The target is a phasin family protein from Rhodobacterales, possibly a single domain of it. The site is a helical surface that mixes charged, polar and hydrophobic side chains.

Target sequence: MGRSKTDTGAGSATATTMAGGPEAMRAWQAVFSESTRFISDRLQQDLETQKAMLACKTPAELLQVQAEFYKTAMDQYAKEAAHLYELMSKATESSLKQAGTAFSRGYDDVPL

The starting binder is an antibody Fv: VH: EVKLQESGPSLVKPSQTLSLTCSVTGDSITYIRWSWIRQFPGNRLEYMGFVFYARYAEYNPSLKSRISITRDTSKNQYYLDLNSVTTEDTAVYYCANNRLEYWGQGTTVTVSS VL: DIELTQSPATLSVTPGNSVSISCRASQSVENLLGISLLFWYQQKSHESPRLLIKYANELESGIPSRFSGSGSGTDFTLSINSVETEDLAVYFCQQSLDDPWTFGGGTKLEIK

Here is the predicted structure of the unmutated complex.
């Protein structure tokens, strides 16, 4: 039969789980913070590269700076992708734990 | 793992040029800025400058007329030259990577007659 | 140049007690993304500086959790909870926002 409290409880628990709860929220904040810090580091290196390009005297020097820049950036993006994958895996795991806990609690807490 | 090692003379006479070498293993010096830092008696640290791509370098303005930082990518080494030294240049000299995460052990240079 | 002023210059503490070291910048070390490019280093006698704290508040891998960093903009604090005898060292702050990069004058931590 319809149970308004069960539907409300399940809906509320699902919404809390989907929003991430406190532990899951911190895990997703870590992903965001790491991404922002990586972008900050890349922007600083991009500015340093721009200075180096403006200091070039020959087309050969300019090509060398561009080649070194792209190789460094590719390596850093690859390493960061691996790091972000680890953080996102932990955040997903935390979110699924919260879903399991919230569902179990909502089910157990319903009075007959 | 990145490792840095400074080498060069420990005693230099005033008015001469101080020349140091940083040897790097575990990473290529071609891809990021590489730094020289010195530490005076009394612990004060001074960032001296860095070398970057294609012989680009920047120096602390307090040193810019006397300092040169260069690199040799085939040896994976970079170098510090400090001209016209005085006793006030007596310090421990460190090389370090771009994020100052890895430092060499430091080399003590005394400027004295 | 961004000047970093550390205080106190010397600090004596009994093991087990907590301490705080201040670093004040002459101008903000926060980049356009809101990240403070402020770092803390530990230097034991006859050793090279060792990175402790990145971006004002991020603990470097392998550093004990009794170390922490806080602050933003121009005012930063390194905290050591429950100081141990091995923490005898000089502590430096360092900024990477603007060239030339600069260091604080250092704080010598002595153990009673």
């Amino acid at each position: 039969m319809g149970r308004s409290k069960t539907d409300t409880g399940a809906g509320s628990a699902t919404a809390t789980t989907m929003a991430g709860g406190p532990e899951a929220m911190r895990a997703w904040q870590a992903v965001f913070s790491e991404s922002t810090r990586f972008i900050s580091d890349r922007l600083q290196q991009d500015l340093e590269t721009q200075k180096a390009m403006l200091a070039c005297k020959t087309p050969a020097e300019l090509l060398q700076v561009q080649a070194e820049f792209y190789k460094t950036a590719m390596d850093q993006y690859a390493k960061e992708a691996a790091h972000l994958y680890e953080l996102m895996s932990k955040a997903t795991e935390s979110s699924l734990k919260q879903a399991g806990t919230a569902f179990s609690r909502g089910y157990d807490d319903v009075p007959l | 793992e990145v490792k840095l090692q400074e080498s060069g003379p420990s005693l230099v006479k005033p008015s001469q040029t101080l020349s140091l070498t940083c040897s790097v293993t575990g990473d290529s010096i071609t891809y990021i800025r590489w730094s020289w830092i010195r530490q005076f008696p009394g612990n004060r640290l001074e960032y001296m400058g860095f070398v970057f791509y294609a012989r680009y370098a920047e120096y602390n303005p307090s040193l810019k007329s006397r300092i040169s930082i260069t690199r040799d990518t085939s040896k994976n080494q970079y170098y510090l030259d400090l001209n016209s030294v005085t006793t006030e240049d007596t310090a421990v000299y460190y090389c370090a990577n771009n994020r100052l995460e890895y430092w060499g052990q430091g080399t003590t240079v005394t400027v004295s007659s | 140049d961004i000047e970093l002023t550390q205080s106190p210059a010397t600090l004596s503490v009994t093991p087990g007690n907590s301490v705080s070291i201040s670093c004040r910048a002459s101008q903000s070390v926060e980049n356009l993304l809101g990240i403070s490019l402020l770092f803390w280093y530990q230097q034991k006698s006859h050793e090279s500086p060792r990175l402790l704290i990145k971006y004002a508040n991020e603990l470097e891998s392998g550093i004990p959790s009794r170390f922490s960093g806080s602050g933003s903009g121009t005012d930063f604090t390194l905290s050591i909870n429950s100081v141990e005898t091995e923490d005898l060292a000089v502590y430096f702050c360092q900024q990477s926002l603007d060239d030339p990069w600069t260091f604080g004058g250092g704080t010598k931590l002595e153990i009673k």

Numbering runs sequentially along each chain. Binder residues are marked VH or VL, and unmarked residues are the target's. All structures and binding effects here are model predictions, and none is an experimental finding. Each trial mutates the incumbent, the best design so far, and is compared with it.

Trial 1 changes VH isoleucine 29 to valine, VH tyrosine 31 to serine, VH tyrosine 53 to phenylalanine and VL isoleucine 35 to valine. VH Ile29 has no lasting contact, VH Tyr31 touches Thr72 and hydrogen-bonds to Lys71, VH Tyr53 rests on Glu68 and Phe69, and VL Ile35 meets Thr36. The set is predicted to be favorable for binding and becomes the incumbent. VH Val29 stays clear of the target and VH Ser31 only grazes Thr72, but VH Phe53 adds Thr49 and Val65, and VL Val35 adds Ser40. Closer packing may help, though no single mutation can be credited.

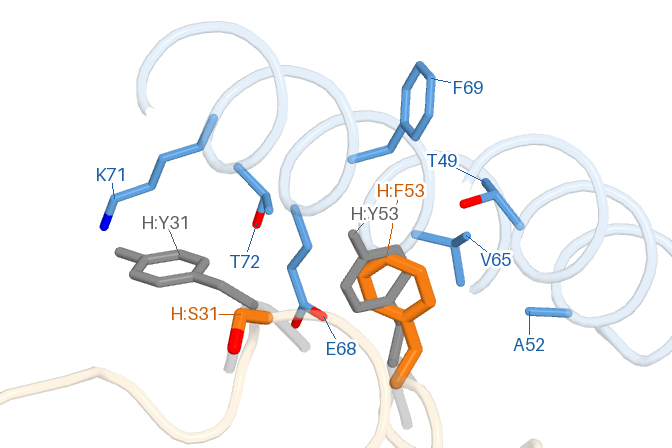
VH tyrosine 53 to phenylalanine and tyrosine 31 to serine near Phe69, Lys71 and Thr72, with old side chains gray, new ones orange and target residues blue. Here and below, any dashes link polar atoms that lie close in one sampled model; the description keeps to bonds found in a majority of the models.

Trial 2 changes VH arginine 33 to tryptophan, VH phenylalanine 53 to lysine, VH glutamate 58 to threonine and VL valine 35 to isoleucine. VH Arg33 and VH Glu58 form salt bridges with Glu48 and Lys51, while the other two supply the packing just described. Predicted binding suffers greatly, and the model finds no reliable placement for the binder. Removing salt bridges while putting a charge beside Val65 and Phe69 is a plausible cause.

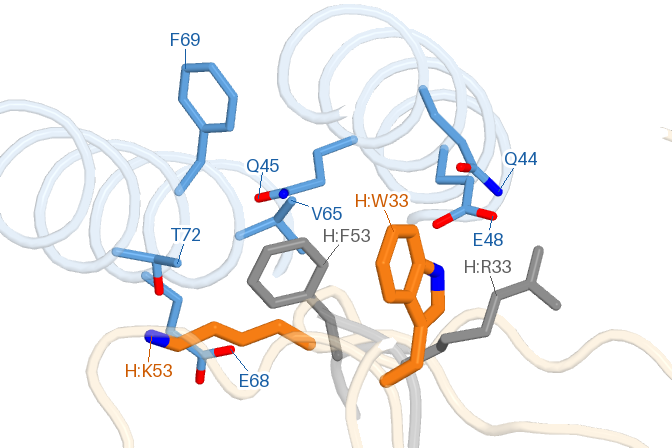
VH phenylalanine 53 to lysine and arginine 33 to tryptophan, overlaid on the incumbent's pose near Glu48, Val65 and Phe69.

Trial 3 changes VL valine 35 to serine in CDR-L1, where the valine lies against Thr36 and Ser40. The modelled interaction with the target suffers. Serine only brushes Thr36, probably because it lacks the nonpolar bulk to fill this spot.

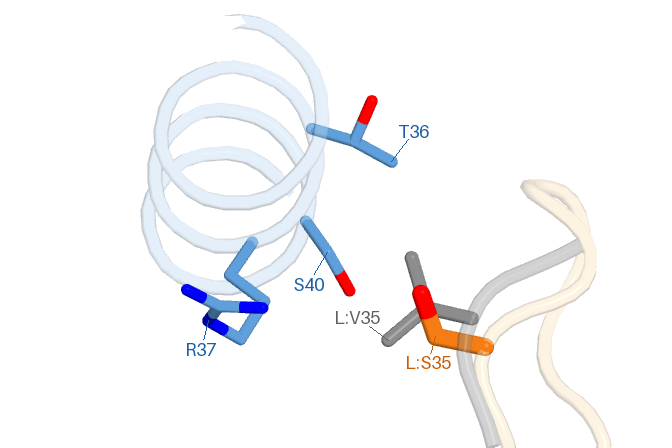
VL valine 35 to serine beside Thr36, Arg37 and Ser40.

Trial 4 changes the same VL valine 35 to alanine. With this mutation, predicted affinity falls. Alanine keeps just a faint touch on Ser40, and VH Arg55 loses its packing against Glu61. Since alanine is nonpolar, lost size is the likelier explanation for both substitutions.

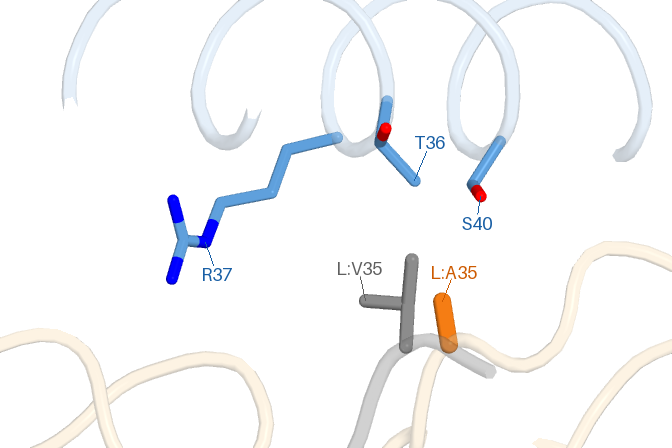
VL valine 35 to alanine beside Thr36, Arg37 and Ser40.

Trial 5 changes VH serine 31 to threonine, VH arginine 33 to tyrosine, VH tyrosine 56 to arginine and VL asparagine 31 to histidine. In that order, the old residues graze Thr72, pair with Glu48, cover Lys51 and Ala52, and hydrogen-bond to Ser40. The set is predicted to be highly unfavorable for binding, and no trustworthy complex emerges. The lost salt bridge and a positive charge facing Lys51 are both suspects.

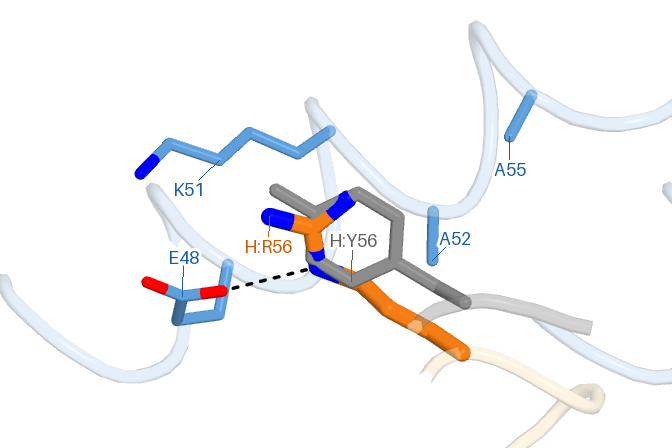
VH tyrosine 56 to arginine near Glu48, Lys51, Ala52 and Ala55.

Trial 6 changes VH phenylalanine 53 to asparagine, replacing the CDR-H2 ring that sits on Thr49, Val65, Glu68 and Phe69. Predicted binding is essentially unaffected, and the incumbent stays. Asparagine makes only glancing contacts, but VH Thr30 and VH Ser31 gain hydrogen bonds to Thr72 and Glu68, which may offset the lost packing.

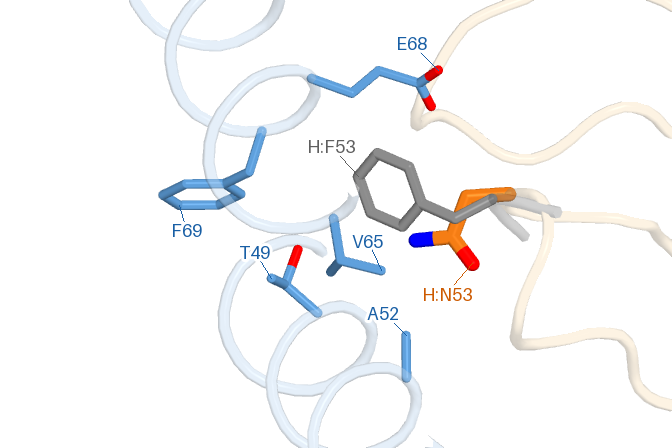
VH phenylalanine 53 to asparagine near Thr49, Val65, Glu68 and Phe69.

Trial 7 changes VL glutamate 58 to aspartate in CDR-L2. The glutamate forms a salt bridge with Arg37 and lies near the like-charged Glu34. The computed interaction benefits, and this variant becomes the incumbent. Aspartate keeps both relationships and also nestles against Arg37, suggesting that the shorter acid fits better. Far away, VH Asp27 pairs with Lys79 and VH Val29 and VH Thr30 reach Asp75, while VH Arg71 loses its salt bridge to Glu68, so the cause may not be purely local.

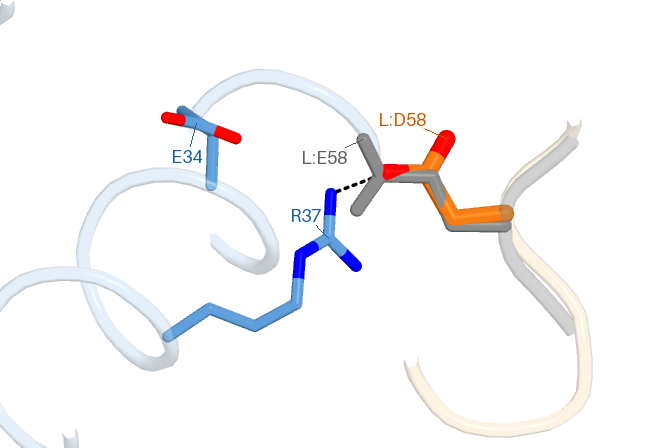
VL glutamate 58 to aspartate with Glu34 and Arg37.

Trial 8 changes VL leucine 37 to arginine, at a CDR-L1 position with no consistent target contact. Predicted affinity falls. The arginine forms a salt bridge with Asp41 and hydrogen bonds to Ser40 and Gln44, while VH Thr30 loses Asp75 and VH Arg55 loses Val65. The new polar bonds may not repay the cost of burying a charge and disturbing the fit elsewhere.

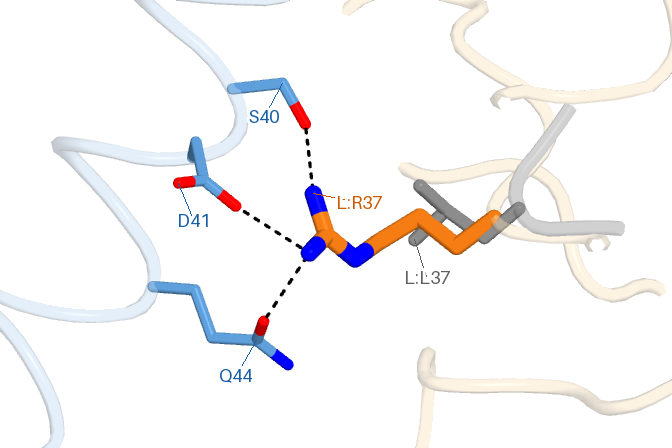
VL leucine 37 to arginine with Ser40, Asp41 and Gln44.

Trial 9 changes VH isoleucine 32 to glycine in CDR-H1, where the isoleucine presses on Gln45 and Thr72. The mutation is predicted to be favorable for binding and joins the incumbent. Glycine hardly touches either residue, but VH Thr30 now meets Glu68 and makes a backbone hydrogen bond to Thr72, and VH Phe52 gains Ala52. The contacts with Asp75 and Lys79 disappear. Removing the side chain probably lets the neighboring loops settle against the helix.

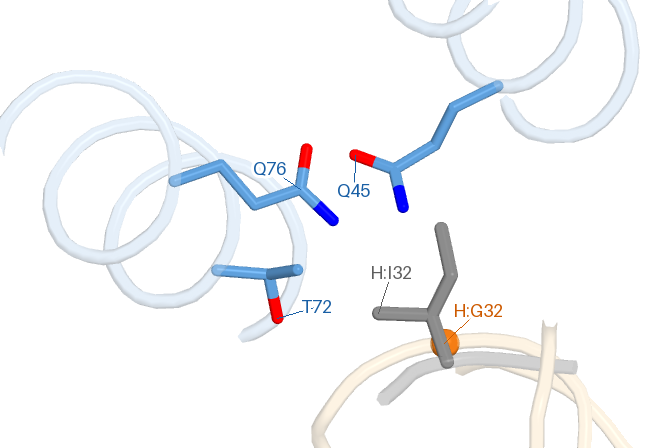
VH isoleucine 32 to glycine near Gln45, Thr72 and Gln76.

Trial 10 changes VH threonine 30 to serine, at the residue now touching Glu68 and bonded to Thr72. Modelled binding is much the same, so threonine stays. Serine keeps the Glu68 contact without the backbone hydrogen bond, which suggests that this bond contributes little.

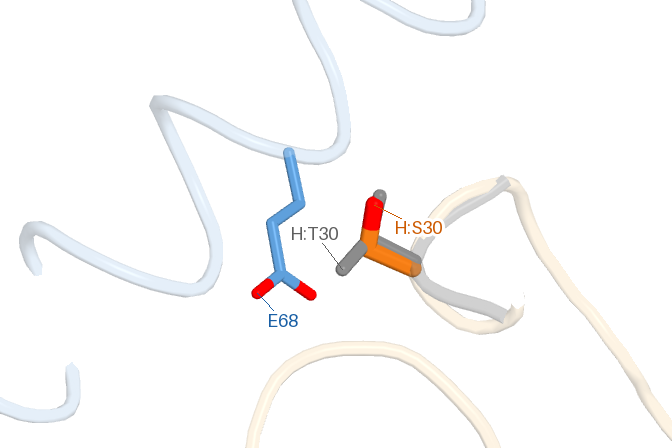
VH threonine 30 to serine beside Glu68.

Trial 11 changes VH arginine 33 to tyrosine, VH alanine 54 to valine, VH arginine 55 to glycine and VL aspartate 58 to phenylalanine. The arginines pair with Glu48 and Glu61, and the aspartate with Arg37. VH Ala54 touches Gln64 and bonds to Glu68 through its backbone. The predicted interaction suffers badly. VH Tyr33 lies on Gln45 and Glu48 and VH Val54 adds Glu61 and Val65, but VH Gly55 loses contact and VL Phe58 only skims Ala30 and Glu34. The added packing apparently cannot replace the salt bridges lost together.

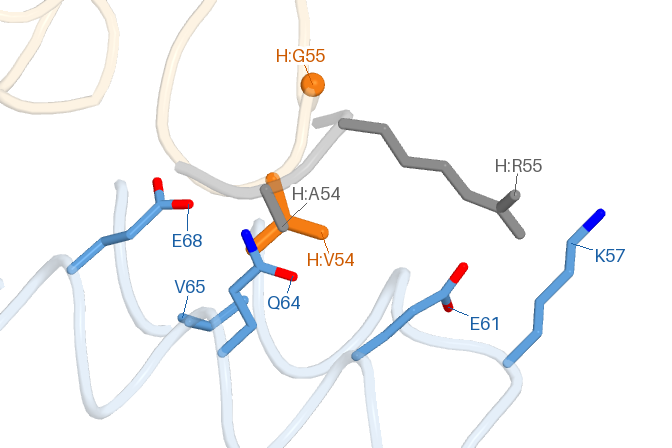
VH alanine 54 to valine and arginine 55 to glycine near Glu61, Gln64, Val65 and Glu68.

Trial 12 changes VH phenylalanine 53 to tyrosine, VH alanine 57 to threonine, VL valine 35 to isoleucine and VL leucine 37 to alanine. VH Phe53 by now also reaches Gln45 and Thr72, and VH Ala57 has no regular contact. VL Val35 meets Thr36, Arg37 and Ser40, and VL Leu37 grazes Ser40. Predicted affinity stays about where it was, and the incumbent stands. VH Tyr53 loses Gln45, VL Ile35 keeps only Thr36, and the other two stay off the target. New contacts from VL Asn31 and VL Leu32 to Leu43 may compensate.

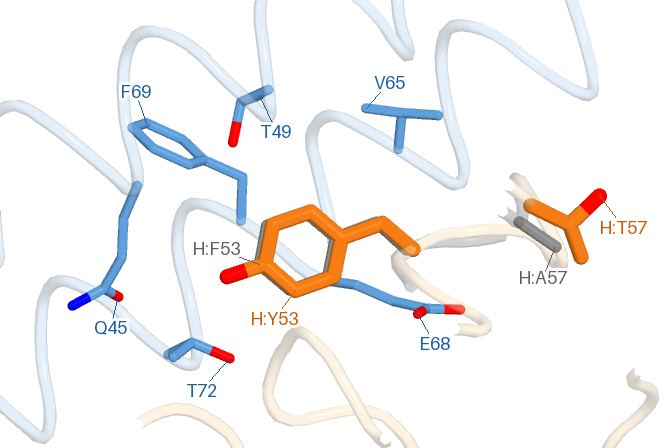
VH phenylalanine 53 to tyrosine and alanine 57 to threonine, with Thr49, Val65, Glu68 and Phe69.

Trial 13 changes VH phenylalanine 53 to tyrosine alone, on that same patch around Val65 and Phe69. The mutation is predicted to be neutral for binding and is not kept. Tyrosine preserves the ring's contacts except Gln45, and VL Asn57 gains a hydrogen bond to Arg37. The patch seems to accept either ring.

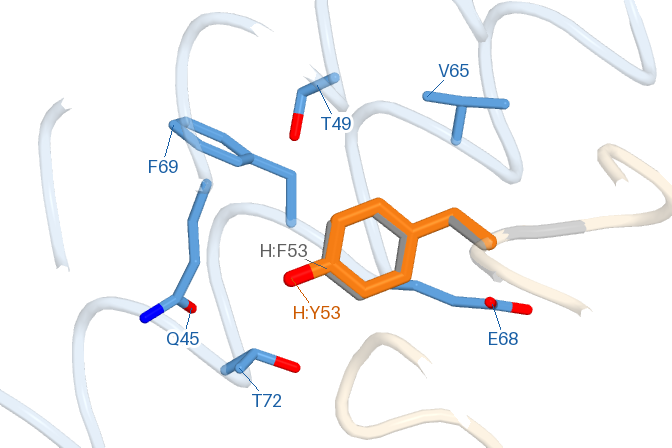
VH phenylalanine 53 to tyrosine among Gln45, Thr49, Val65 and Phe69.

Trial 14 changes VH serine 31 to aspartate, VH phenylalanine 52 to leucine, VL tyrosine 55 to arginine and VL leucine 97 to phenylalanine. VH Phe52 spans Gln45, Glu48, Thr49 and Ala52, and VL Tyr55 rests on Arg37 and hydrogen-bonds to Asp41. VH Ser31 and VL Leu97 lightly touch Thr72 and Gln44. Predicted binding suffers. VH Leu52 retains only Glu48, VL Phe97 makes no stable contact, and VH Asp31 and VL Arg55 approach the like charges of Asp75 and Arg37. Thinner packing and repulsion could both contribute.

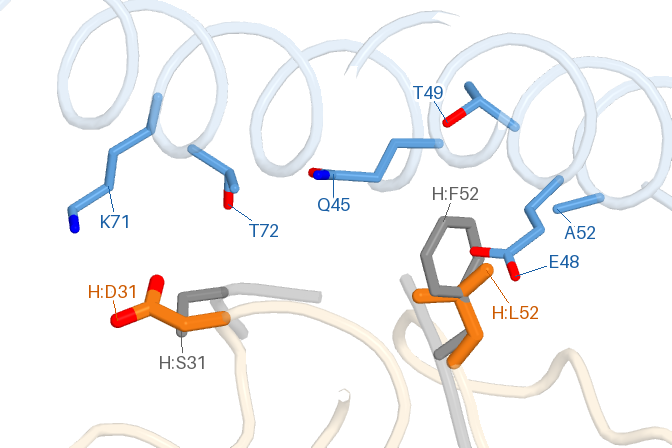
VH phenylalanine 52 to leucine and serine 31 to aspartate near Glu48, Ala52 and Thr72.

Trial 15 changes VH serine 31 to arginine, where the serine just reaches Thr72. The modelled interaction is largely unaffected, and serine stays. Arginine lies against Thr72, but VH Thr30 loses its backbone bond there, perhaps an even trade.

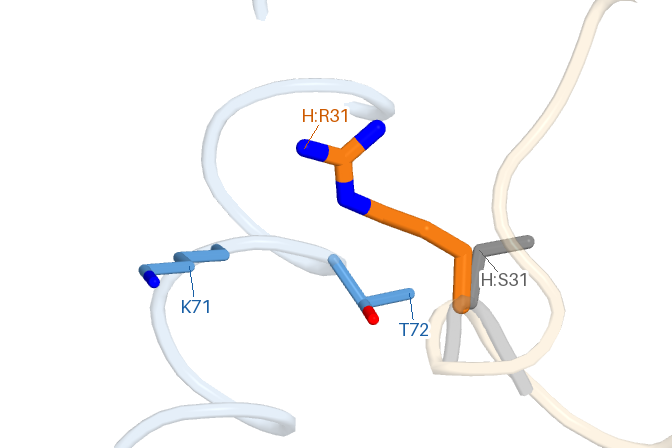
VH serine 31 to arginine near Lys71 and Thr72.

Trial 16 changes VH arginine 55 to glutamate, reversing the charge that pairs with Glu61. Predicted affinity holds about level, and the incumbent remains. The glutamate makes no persistent contact, so the salt bridge appears dispensable, possibly because it sits at the exposed rim.

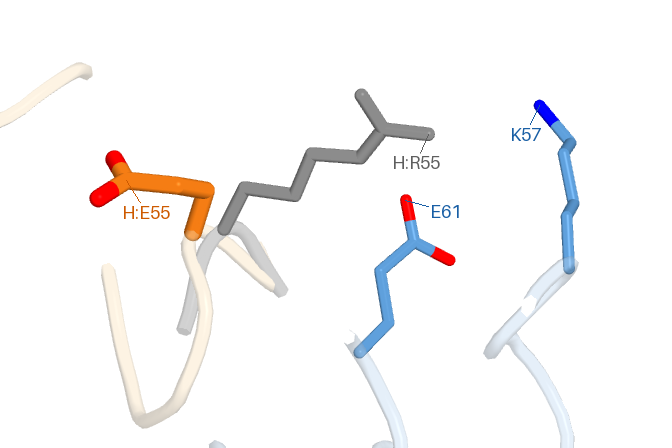
VH arginine 55 to glutamate near Lys57 and Glu61.

Trial 17 changes VH tyrosine 56 to aspartate, replacing the CDR-H2 ring that covers Lys51, Ala52 and Ala55. This is predicted to be highly unfavorable for binding, and the binder can no longer be placed with confidence. Although aspartate could in principle pair with Lys51, this alanine-rich surface probably needs a broad, uncharged side chain.

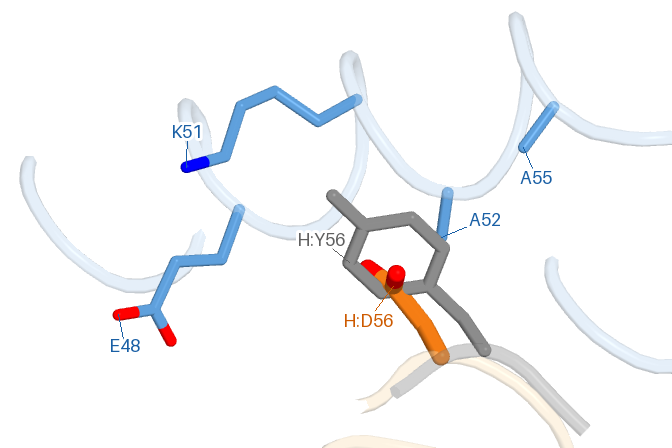
VH tyrosine 56 to aspartate near Lys51, Ala52 and Ala55.

Trial 18 changes VL leucine 97 to threonine in CDR-L3, where the leucine brushes Gln44. Computed binding is little affected, and leucine stays. Threonine loses that contact, which was probably too marginal to matter.

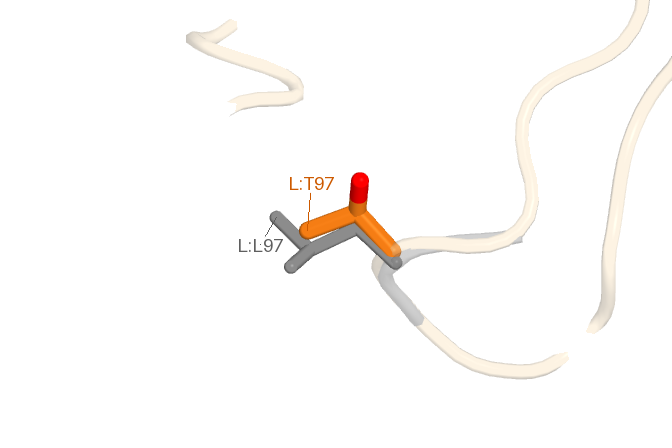
VL leucine 97 to threonine, with no target residue near enough to draw.

The best design is the incumbent from trial 9, with a confidently modelled interface and predicted binding far better than the start. It carries VH Val29, VH Ser31, VH Gly32, VH Phe53, VL Val35 and VL Asp58.

Final sequence: VH: EVKLQESGPSLVKPSQTLSLTCSVTGDSVTSGRWSWIRQFPGNRLEYMGFVFFARYAEYNPSLKSRISITRDTSKNQYYLDLNSVTTEDTAVYYCANNRLEYWGQGTTVTVSS VL: DIELTQSPATLSVTPGNSVSISCRASQSVENLLGVSLLFWYQQKSHESPRLLIKYANDLESGIPSRFSGSGSGTDFTLSINSVETEDLAVYFCQQSLDDPWTFGGGTKLEIK

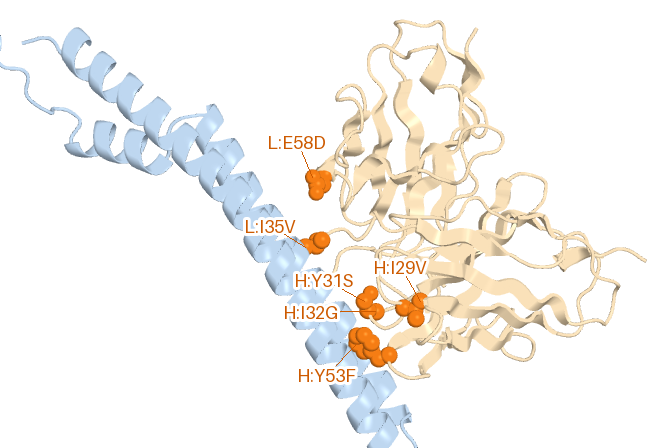
The whole final complex, with the target pale blue, the binder pale orange and side chains that differ from the start as orange spheres.

The predictions favor aromatic cover from CDR-H2 and charges matched to the helical face. The clearest need is VH Tyr56 over Lys51, Ala52 and Ala55. VH Phe52 and VH Phe53 extend the cover from Gln45 to Thr72, although the latter also tolerates tyrosine or asparagine. Glycine is preferred to isoleucine at VH 32, and VL 35 suits a branched nonpolar residue such as valine against Thr36 and Ser40.

Among the charges, the predictions favor aspartate at VL 58 beside Arg37. VH Arg33 against Glu48 looks worth keeping, since every variant lacking it fares far worse, though each has other mutations too. The final model also pairs Lys51 with VH Glu58 and VL Asp99, Asp41 with VH Arg99, and Glu68 with VH Arg71, none of them tested alone. VH 30, VH 31, VH 55 and VL 97 have some latitude. The changes to avoid are a charge at VH 56, a smaller residue at VL 35, arginine at VL 37, and probably removing several salt bridges at once or setting like charges face to face.